Side-chain edits in a nanobody designed against ribonuclease VapC

The target is ribonuclease VapC from Actinomycetes: MRLHDVNVLIYAHRPESQGHEAYRQLIADDISSEQSYAVSDVVINGFLRIATDRRIYRTPTPLSLALAFAEQMRHQPTAVTVAPGPRHWSIVTRLCHEIGATGRDFPDVFLAALAIEHGCEFVTADKGFKRFRGLKVAEV

The starting nanobody, numbered sequentially along its chain, is: QVQLVESGGGLVQAEGSLRLSCLVSGDIIFGAYMGWYRQAPGKQREFVARIYGRSDTYYADSVRGRFTISKDNSKKTLYLQMGSLQPEDTAVYYCRLDLILAYWGQGTQVTVSS

Here is the predicted structure of the unmutated complex.
Amino acid sequence: MRLHDVNVLIYAHRPESQGHEAYRQLIADDISSEQSYAVSDVVINGFLRIATDRRIYRTPTPLSLALAFAEQMRHQPTAVTVAPGPRHWSIVTRLCHEIGATGRDFPDVFLAALAIEHGCEFVTADKGFKRFRGLKVAEV
Amino acid sequence: QVQLVESGGGLVQAEGSLRLSCLVSGDIIFGAYMGWYRQAPGKQREFVARIYGRSDTYYADSVRGRFTISKDNSKKTLYLQMGSLQPEDTAVYYCRLDLILAYWGQGTQVTVSS
Repeated sequence: MRLHDVNVLIYAHRPESQGHEAYRQLIADDISSEQSYAVSDVVINGFLRIATDRRIYRTPTPLSLALAFAEQMRHQPTAVTVAPGPRHWSIVTRLCHEIGATGRDFPDVFLAALAIEHGCEFVTADKGFKRFRGLKVAEV
Repeated sequence: QVQLVESGGGLVQAEGSLRLSCLVSGDIIFGAYMGWYRQAPGKQREFVARIYGRSDTYYADSVRGRFTISKDNSKKTLYLQMGSLQPEDTAVYYCRLDLILAYWGQGTQVTVSS
């Protein structure tokens, strides 16, 4: 079961992104297959924030389009909502100690721990996720 | 919710012209791939034209030079200007909008008589 990072959703969404068509097709295949995929509200929230941010984009995504994209991601027959469970904090703590986590590491640690707890393969364009022991990172 | 509503179909004589419109609900037309497809009786749905951004267009060989795709973001409308129509252009024409998965309109019938 795959969990997709915010950057993958952004690249699948913004046509000017390098590799946009490949990312769009990857997400389309994952959400329309017979196999389950994971959806995290933390990732969806991150997508909405970035896509609509006028400090990031000269022409930010209109709210209705960003919400429509998020709805297609969230509302497929095979979607499985994942959230921090009983093991999440202990995994966060382990990863923090293993990498010496500081400041900007914590959002990544939380997503990595989420994927580990739920047995997800994590799909991301950020090679820095390979540093997390026990995280299965998909080749993109 | 995204909804696509086609209009402008009808009966026209060969060599005639029609302009199809696709009204898109909400504020979502800009920044997406949009296109037209058609399905003749007994055939599979086929690509006609696609537009991205202001002027990045692509056409099927069978319609290149006769059809023009355009959009008006302020009116939330995609257009297909069809000229030099022939009987083989007879089909139901569908508007498509691509996000992760496609949205489709209900279609509008175009009939070209000889």

Nothing here comes from an assay; the structures and all effects on binding are a model's predictions.

The first mutant carries L101W in the binder's CDR3. The starting design has no reliable pose, so the partners of Leu101 are unknown. Modeling suggests that the binder loses affinity. Its placement stays uncertain, leaving the loss unexplained, and the starting design remains the reference, the best design so far and the one to which each new edit is applied.

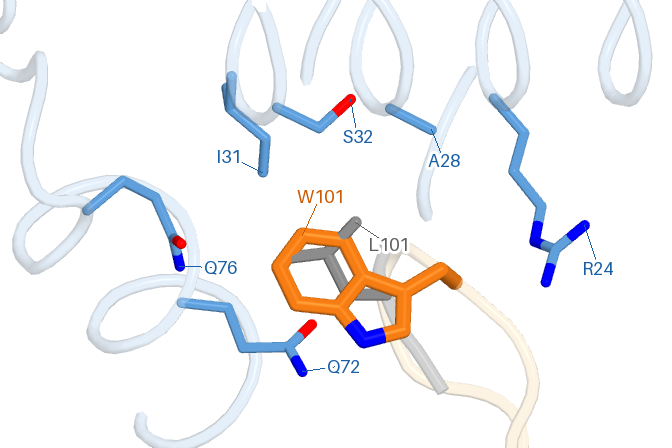
L101W, with the old side chain in gray, the new one in orange, and target Arg24, Ala28, Ile31, Ser32, Gln72 and Gln76 in blue. Dashes in these pictures mark polar contacts in a single prediction; the text counts only contacts that most of the models share.

The next mutant combines G31I in CDR1 with L99S in CDR3, where the original contacts are likewise unknown. The pair yields a looser predicted binder. No dependable pose emerges, and neither edit can be blamed alone.

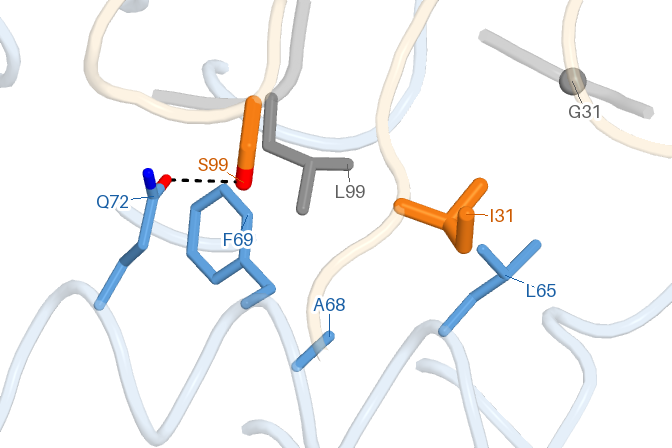
G31I and L99S, with target Leu65, Ala68, Phe69 and Gln72.

I28Q puts a polar amide in place of Ile28, a CDR1 residue with no established partner. Were the binder to take it on, no real change in binding would be expected. The pose is still unresolved, and Ile28 stays.

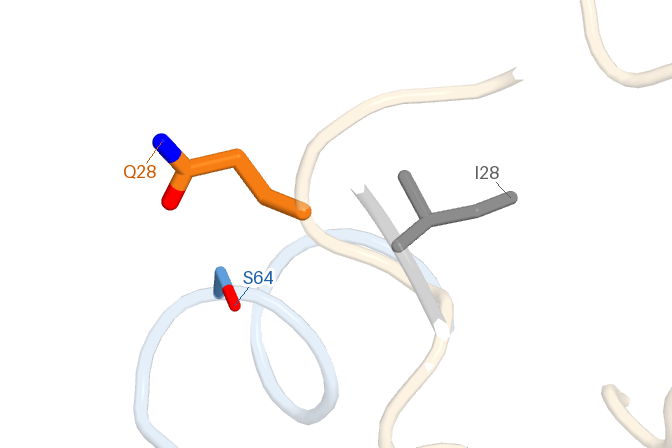
I28Q beside target Ser64, with the old binder laid onto the new pose.

Y52L removes the ring and hydroxyl of Tyr52 in CDR2, whose surroundings are also undefined. Modeling suggests that affinity stays about the same. There is no trustworthy complex to interpret, and the edit is set aside.

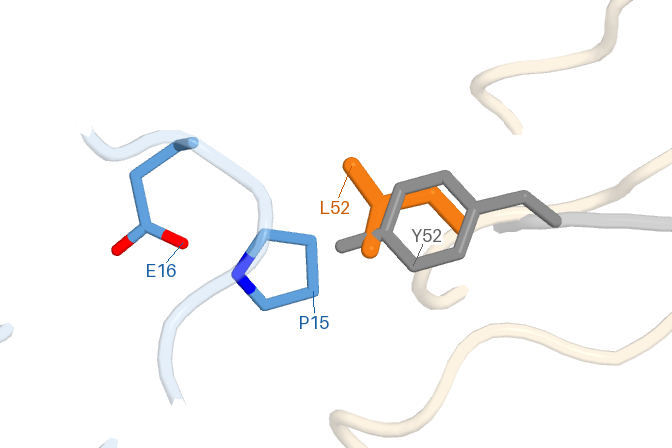
L52's edit, Y52L, with target Pro15 and Glu16.

F30E exchanges Phe30 in CDR1, again without known contacts, for an acidic residue. It yields a tighter predicted binder, which becomes the reference. The complex now has a credible pose, with Glu30 against Pro62 in a target loop. Glutamate may suit this spot because its methylenes can touch the proline while its charge stays in water.

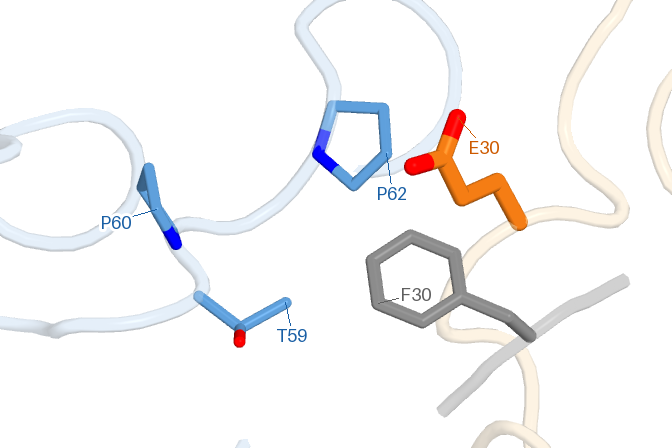
F30E, with target Thr59, Pro60 and Pro62.

L99F enlarges Leu99, which rests on Ala68 and Gln72 in a target helix. Were the binder to adopt it, the predicted result would be a large loss of binding. The pose becomes uncertain again, perhaps because a rigid ring cannot fit against the helix.

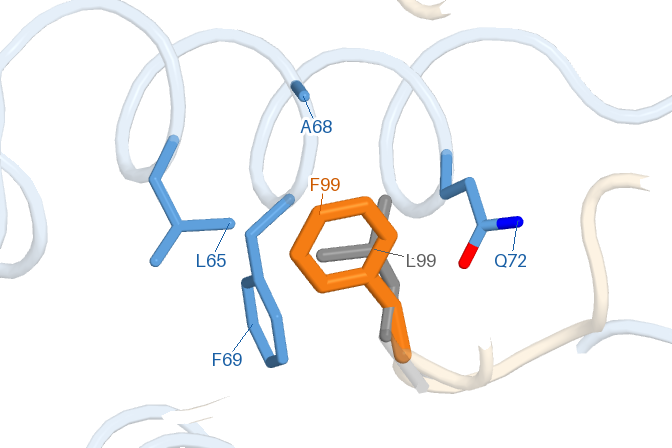
L99F, with target Leu65, Ala68, Phe69 and Gln72.

D98Q replaces Asp98, a CDR3 residue with no lasting target contact, with a longer, neutral one. Modeling suggests a large gain in affinity, and the edit is kept. Gln98 lies against target Arg24 and hydrogen-bonds to it, although binder Ile28 leaves target Ser64 and Leu65. The added reach probably helps, as may removing a charge that is costly to bury unpaired.

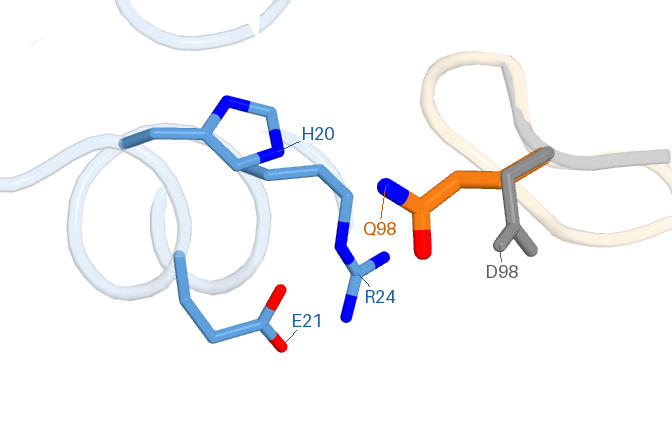
D98Q, with target His20, Glu21 and Arg24.

I100L shifts the branch point of Ile100 in CDR3, which sits among target Ile27, Ala28, Ile31, Phe69, Gln72 and Met73 and makes backbone hydrogen bonds to Arg24 and Gln72. The edit yields a binder predicted to match the reference, which stands. Leu100 keeps both bonds but no longer packs against Ala28 or Gln72, while binder Ile28 regains its contacts. This largely hydrophobic pocket seems to accept either isomer.

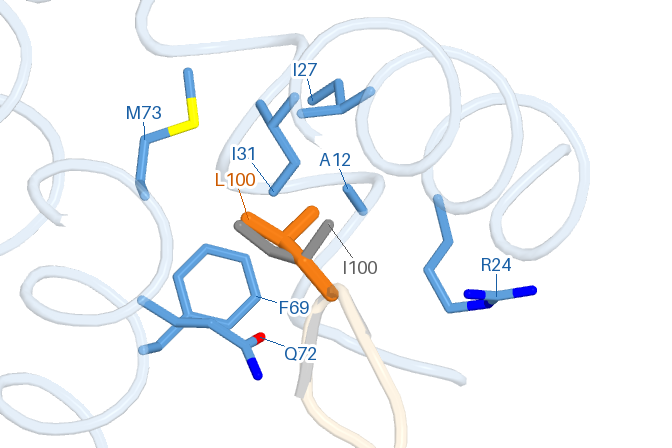
I100L, with target Ala12, Arg24, Ile27, Ile31, Phe69, Gln72 and Met73.

G53W adds an indole at Gly53 in CDR2, which has no consistent partner. Were the binder to acquire it, the computed result would be improved binding, so this mutant becomes the reference. Trp53 meets target Thr59 and Pro62, and binder Ile28 returns to target Ser64 and Leu65. The broad ring plausibly covers loop surface that glycine cannot reach.

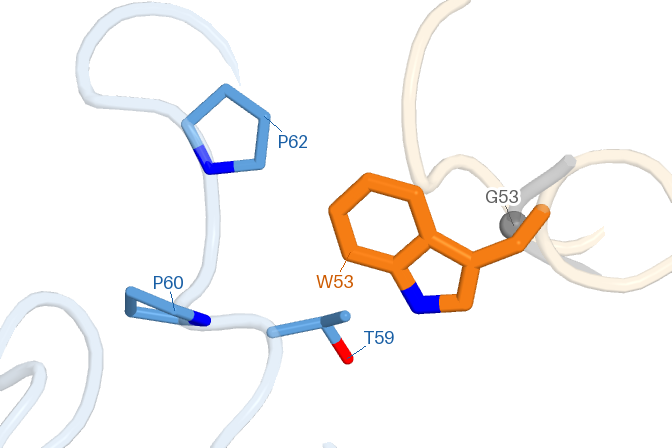
G53W, with target Thr59, Pro60 and Pro62.

S55G and Q98L come together. Ser55 in CDR2 makes no regular contact, while Gln98 lies on target Arg24 and now hydrogen-bonds to target His20. Modeling suggests that affinity falls sharply. Leu98 still touches Arg24 but cannot make the side-chain bond, and binder Tyr52 loses a hydrogen bond to target Arg14. These losses may outweigh relief of the repulsion between binder Arg96 and target Arg24, though added flexibility at Gly55 could also contribute.

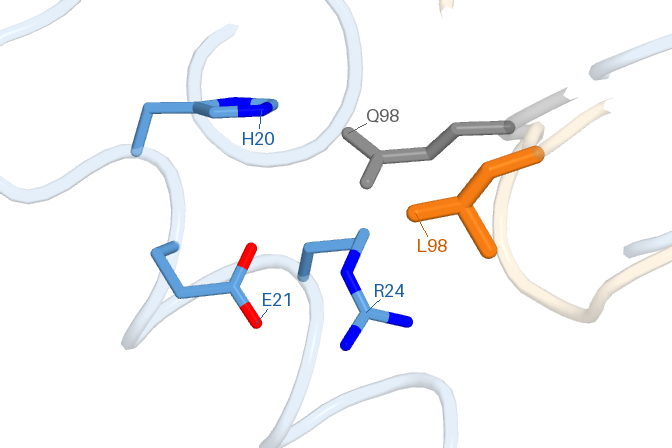
Q98L, with target His20, Glu21 and Arg24.

A32I enlarges Ala32 in CDR1, which touches target Leu65. It yields a binder equivalent to the reference in the model and is not kept. Ile32 reaches target Pro15 as well, and binder Trp53 adds contacts, but binder Ile28 changes partners and Glu30 leaves target Pro62. Gains and losses appear to cancel.

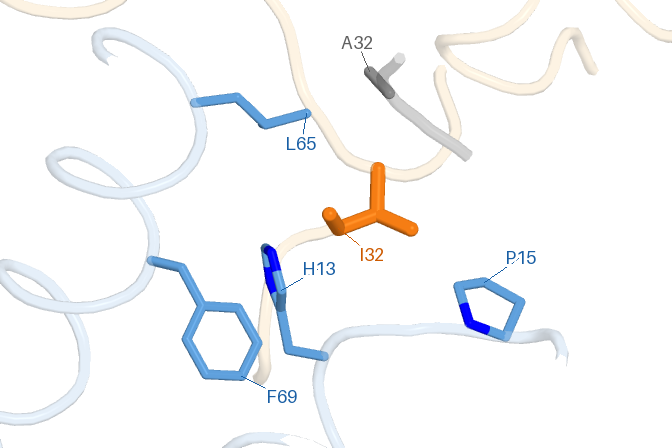
A32I, with target His13, Pro15, Leu65 and Phe69.

Y33F and I100P alter Tyr33 in CDR1, which lies on target Pro15, and Ile100 in its pocket. Were the binder to take on both, a large loss of binding would be expected. Phe33 only grazes target His20, Pro100 loses target Ala28, Met73 and the backbone bond to Gln72, and binder Tyr52 and Gln98 lose their hydrogen bonds. Proline's lack of an amide hydrogen is a likely cause, though the edits are not separated.

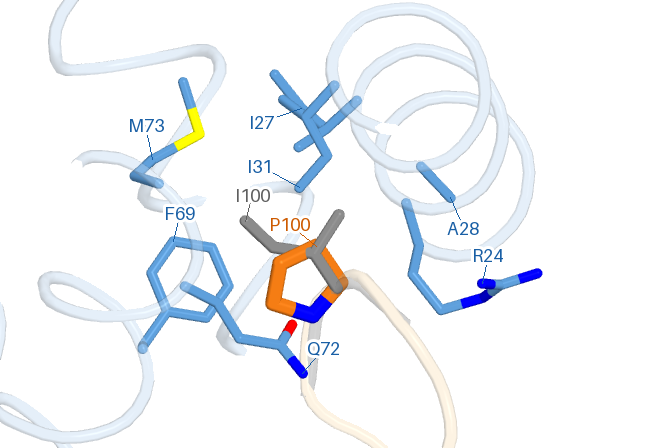
I100P, with target Arg24, Ile27, Ala28, Ile31, Phe69, Gln72 and Met73.

L101F changes Leu101, which contacts target Ala28, Ile31 and Gln72 and bonds to the last through its backbone. Modeling suggests that the binder retains its affinity, and the reference is unchanged. Phe101 keeps these contacts and adds target Ser32, while binder Gln98 loses its bond to target His20. A phenyl ring apparently fits without net benefit.

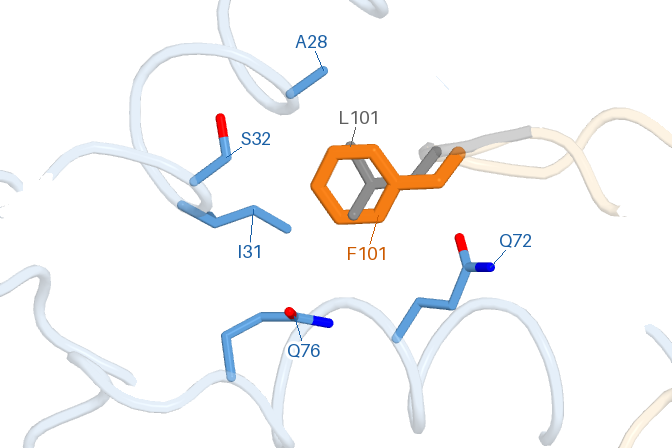
L101F, with target Ala28, Ile31, Ser32, Gln72 and Gln76.

Y33K and L101Y replace Tyr33, on target Pro15, and Leu101, on target Ala28, Ile31 and Gln72. Together they yield a looser binder in the prediction. Lys33 keeps Pro15, but Tyr101 loses Ala28, and the hydrogen bonds of binder Tyr52 and Gln98 disappear. The hydroxyl may sit poorly at 101, or the lysine may be responsible.

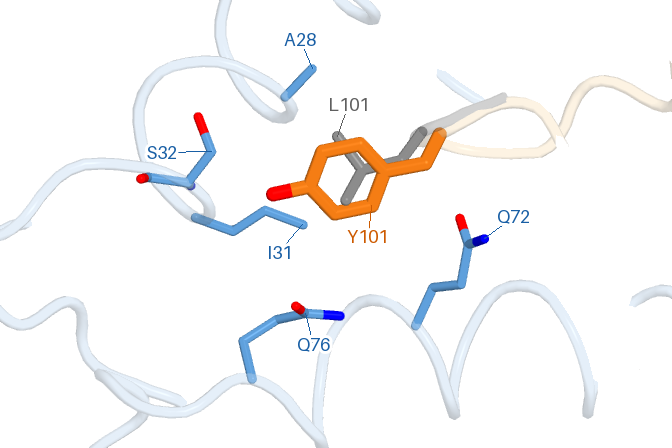
L101Y, with target Ala28, Ile31, Ser32, Gln72 and Gln76.

Y33R and I100F replace the same tyrosine and Ile100, which touches target Ile27, Ala28, Ile31, Phe69 and Met73. Were the binder to adopt the pair, binding would be expected to improve, and both are carried forward. Phe100 keeps the backbone bonds and trades Ala28 and Ile31 for target Leu9, Ala12 and His13, whereas Arg33 merely brushes target Pro15 and His20. Fuller occupation of the pocket is a plausible reason, but neither edit is tested alone. The gain comes despite binder Gln98 losing its bond to His20.

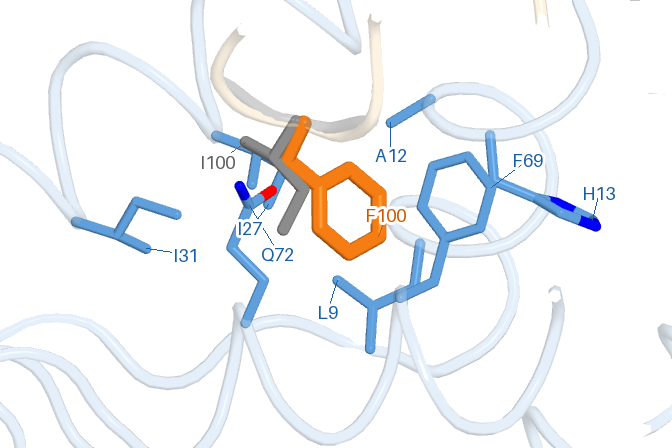
I100F, with target Leu9, Ala12, His13, Ile27, Ile31, Phe69 and Gln72.

L101W is now applied to this reference, where Leu101 touches target Ala28, Ile31, Ser32 and Gln72. Modeling suggests a steep drop in affinity. The binder can no longer be placed reliably. Since phenylalanine is tolerated in an earlier reference and tryptophan fares poorly both times, the indole may exceed the available room.

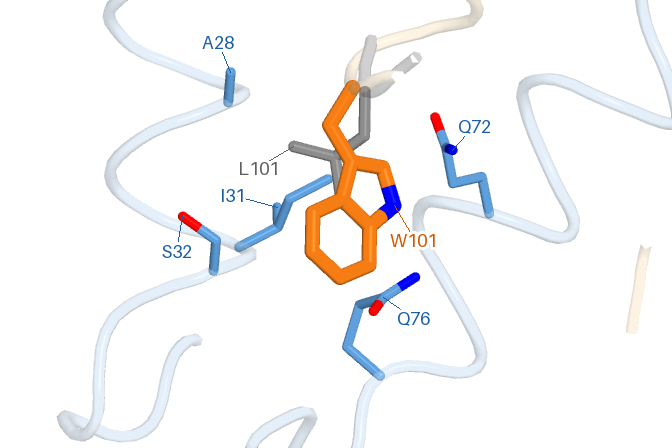
L101W, with target Ala28, Ile31, Ser32, Gln72 and Gln76.

L99V shortens Leu99, which now lies on target Ala68, Phe69 and Gln72. It yields a far looser predicted binder. Val99 keeps these partners and adds target Leu65, but binder Phe100 loses its backbone bond to target Arg24. A shorter, beta-branched side chain may displace the loop in reaching the helix.

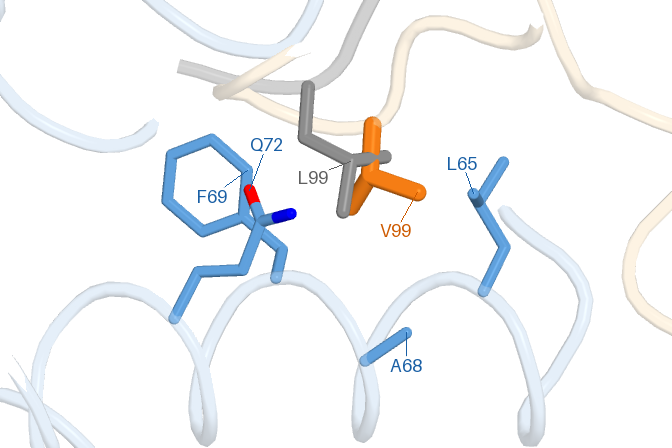
L99V, with target Leu65, Ala68, Phe69 and Gln72.

L99T puts a small polar residue in place of that same helix-facing leucine. Were the binder to take it on, the computed result would be a large loss of binding. Thr99 hydrogen-bonds to target Gln72 but packs only against Phe69, while binder Trp53 loses target Pro62 and binder Phe100 loses target Met73. The new bond seems poor compensation for the lost nonpolar fit.

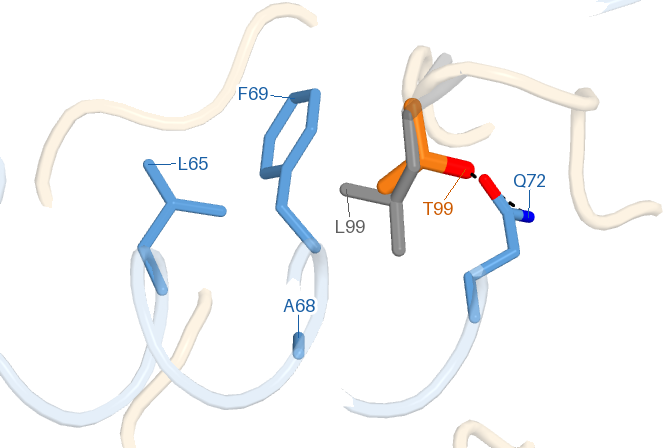
L99T, with target Leu65, Ala68, Phe69 and Gln72.

The best design carries F30E, Y33R, G53W, D98Q and I100F, has a confidently modeled interface, and is predicted to bind far better than the start: QVQLVESGGGLVQAEGSLRLSCLVSGDIIEGARMGWYRQAPGKQREFVARIYWRSDTYYADSVRGRFTISKDNSKKTLYLQMGSLQPEDTAVYYCRLQLFLAYWGQGTQVTVSS

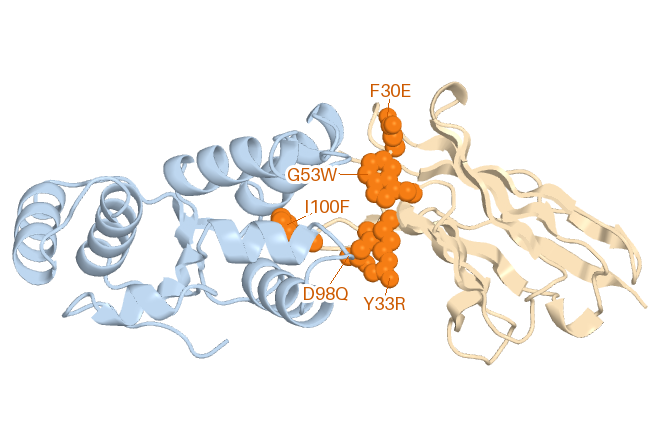
The final complex, with the target in pale blue, the binder in pale orange and the side chains that differ from the start as orange spheres.

The predictions favor a binder whose CDR3 carries the interface against the target's helices. They prefer glutamine at 98 beside target Arg24, leucine at 99, and a sizable hydrophobic residue at 100 with its backbone free to bond to target Arg24 and Gln72. Phenylalanine does best there, in the company of Arg33, while 101 accepts leucine or phenylalanine. Around this core, binder Glu30 and Trp53 are favored against the target loop at Pro62, with binder Ile28 and Ala32 resting on target Leu65, and binder Tyr52 touching target Pro15 and bonding to Glu16. The predictions disfavor aromatic, shorter or polar replacements at 99 and tryptophan at 101. On the weaker evidence of paired edits, they also argue against leucine at 98, proline at 100 and tyrosine at 101.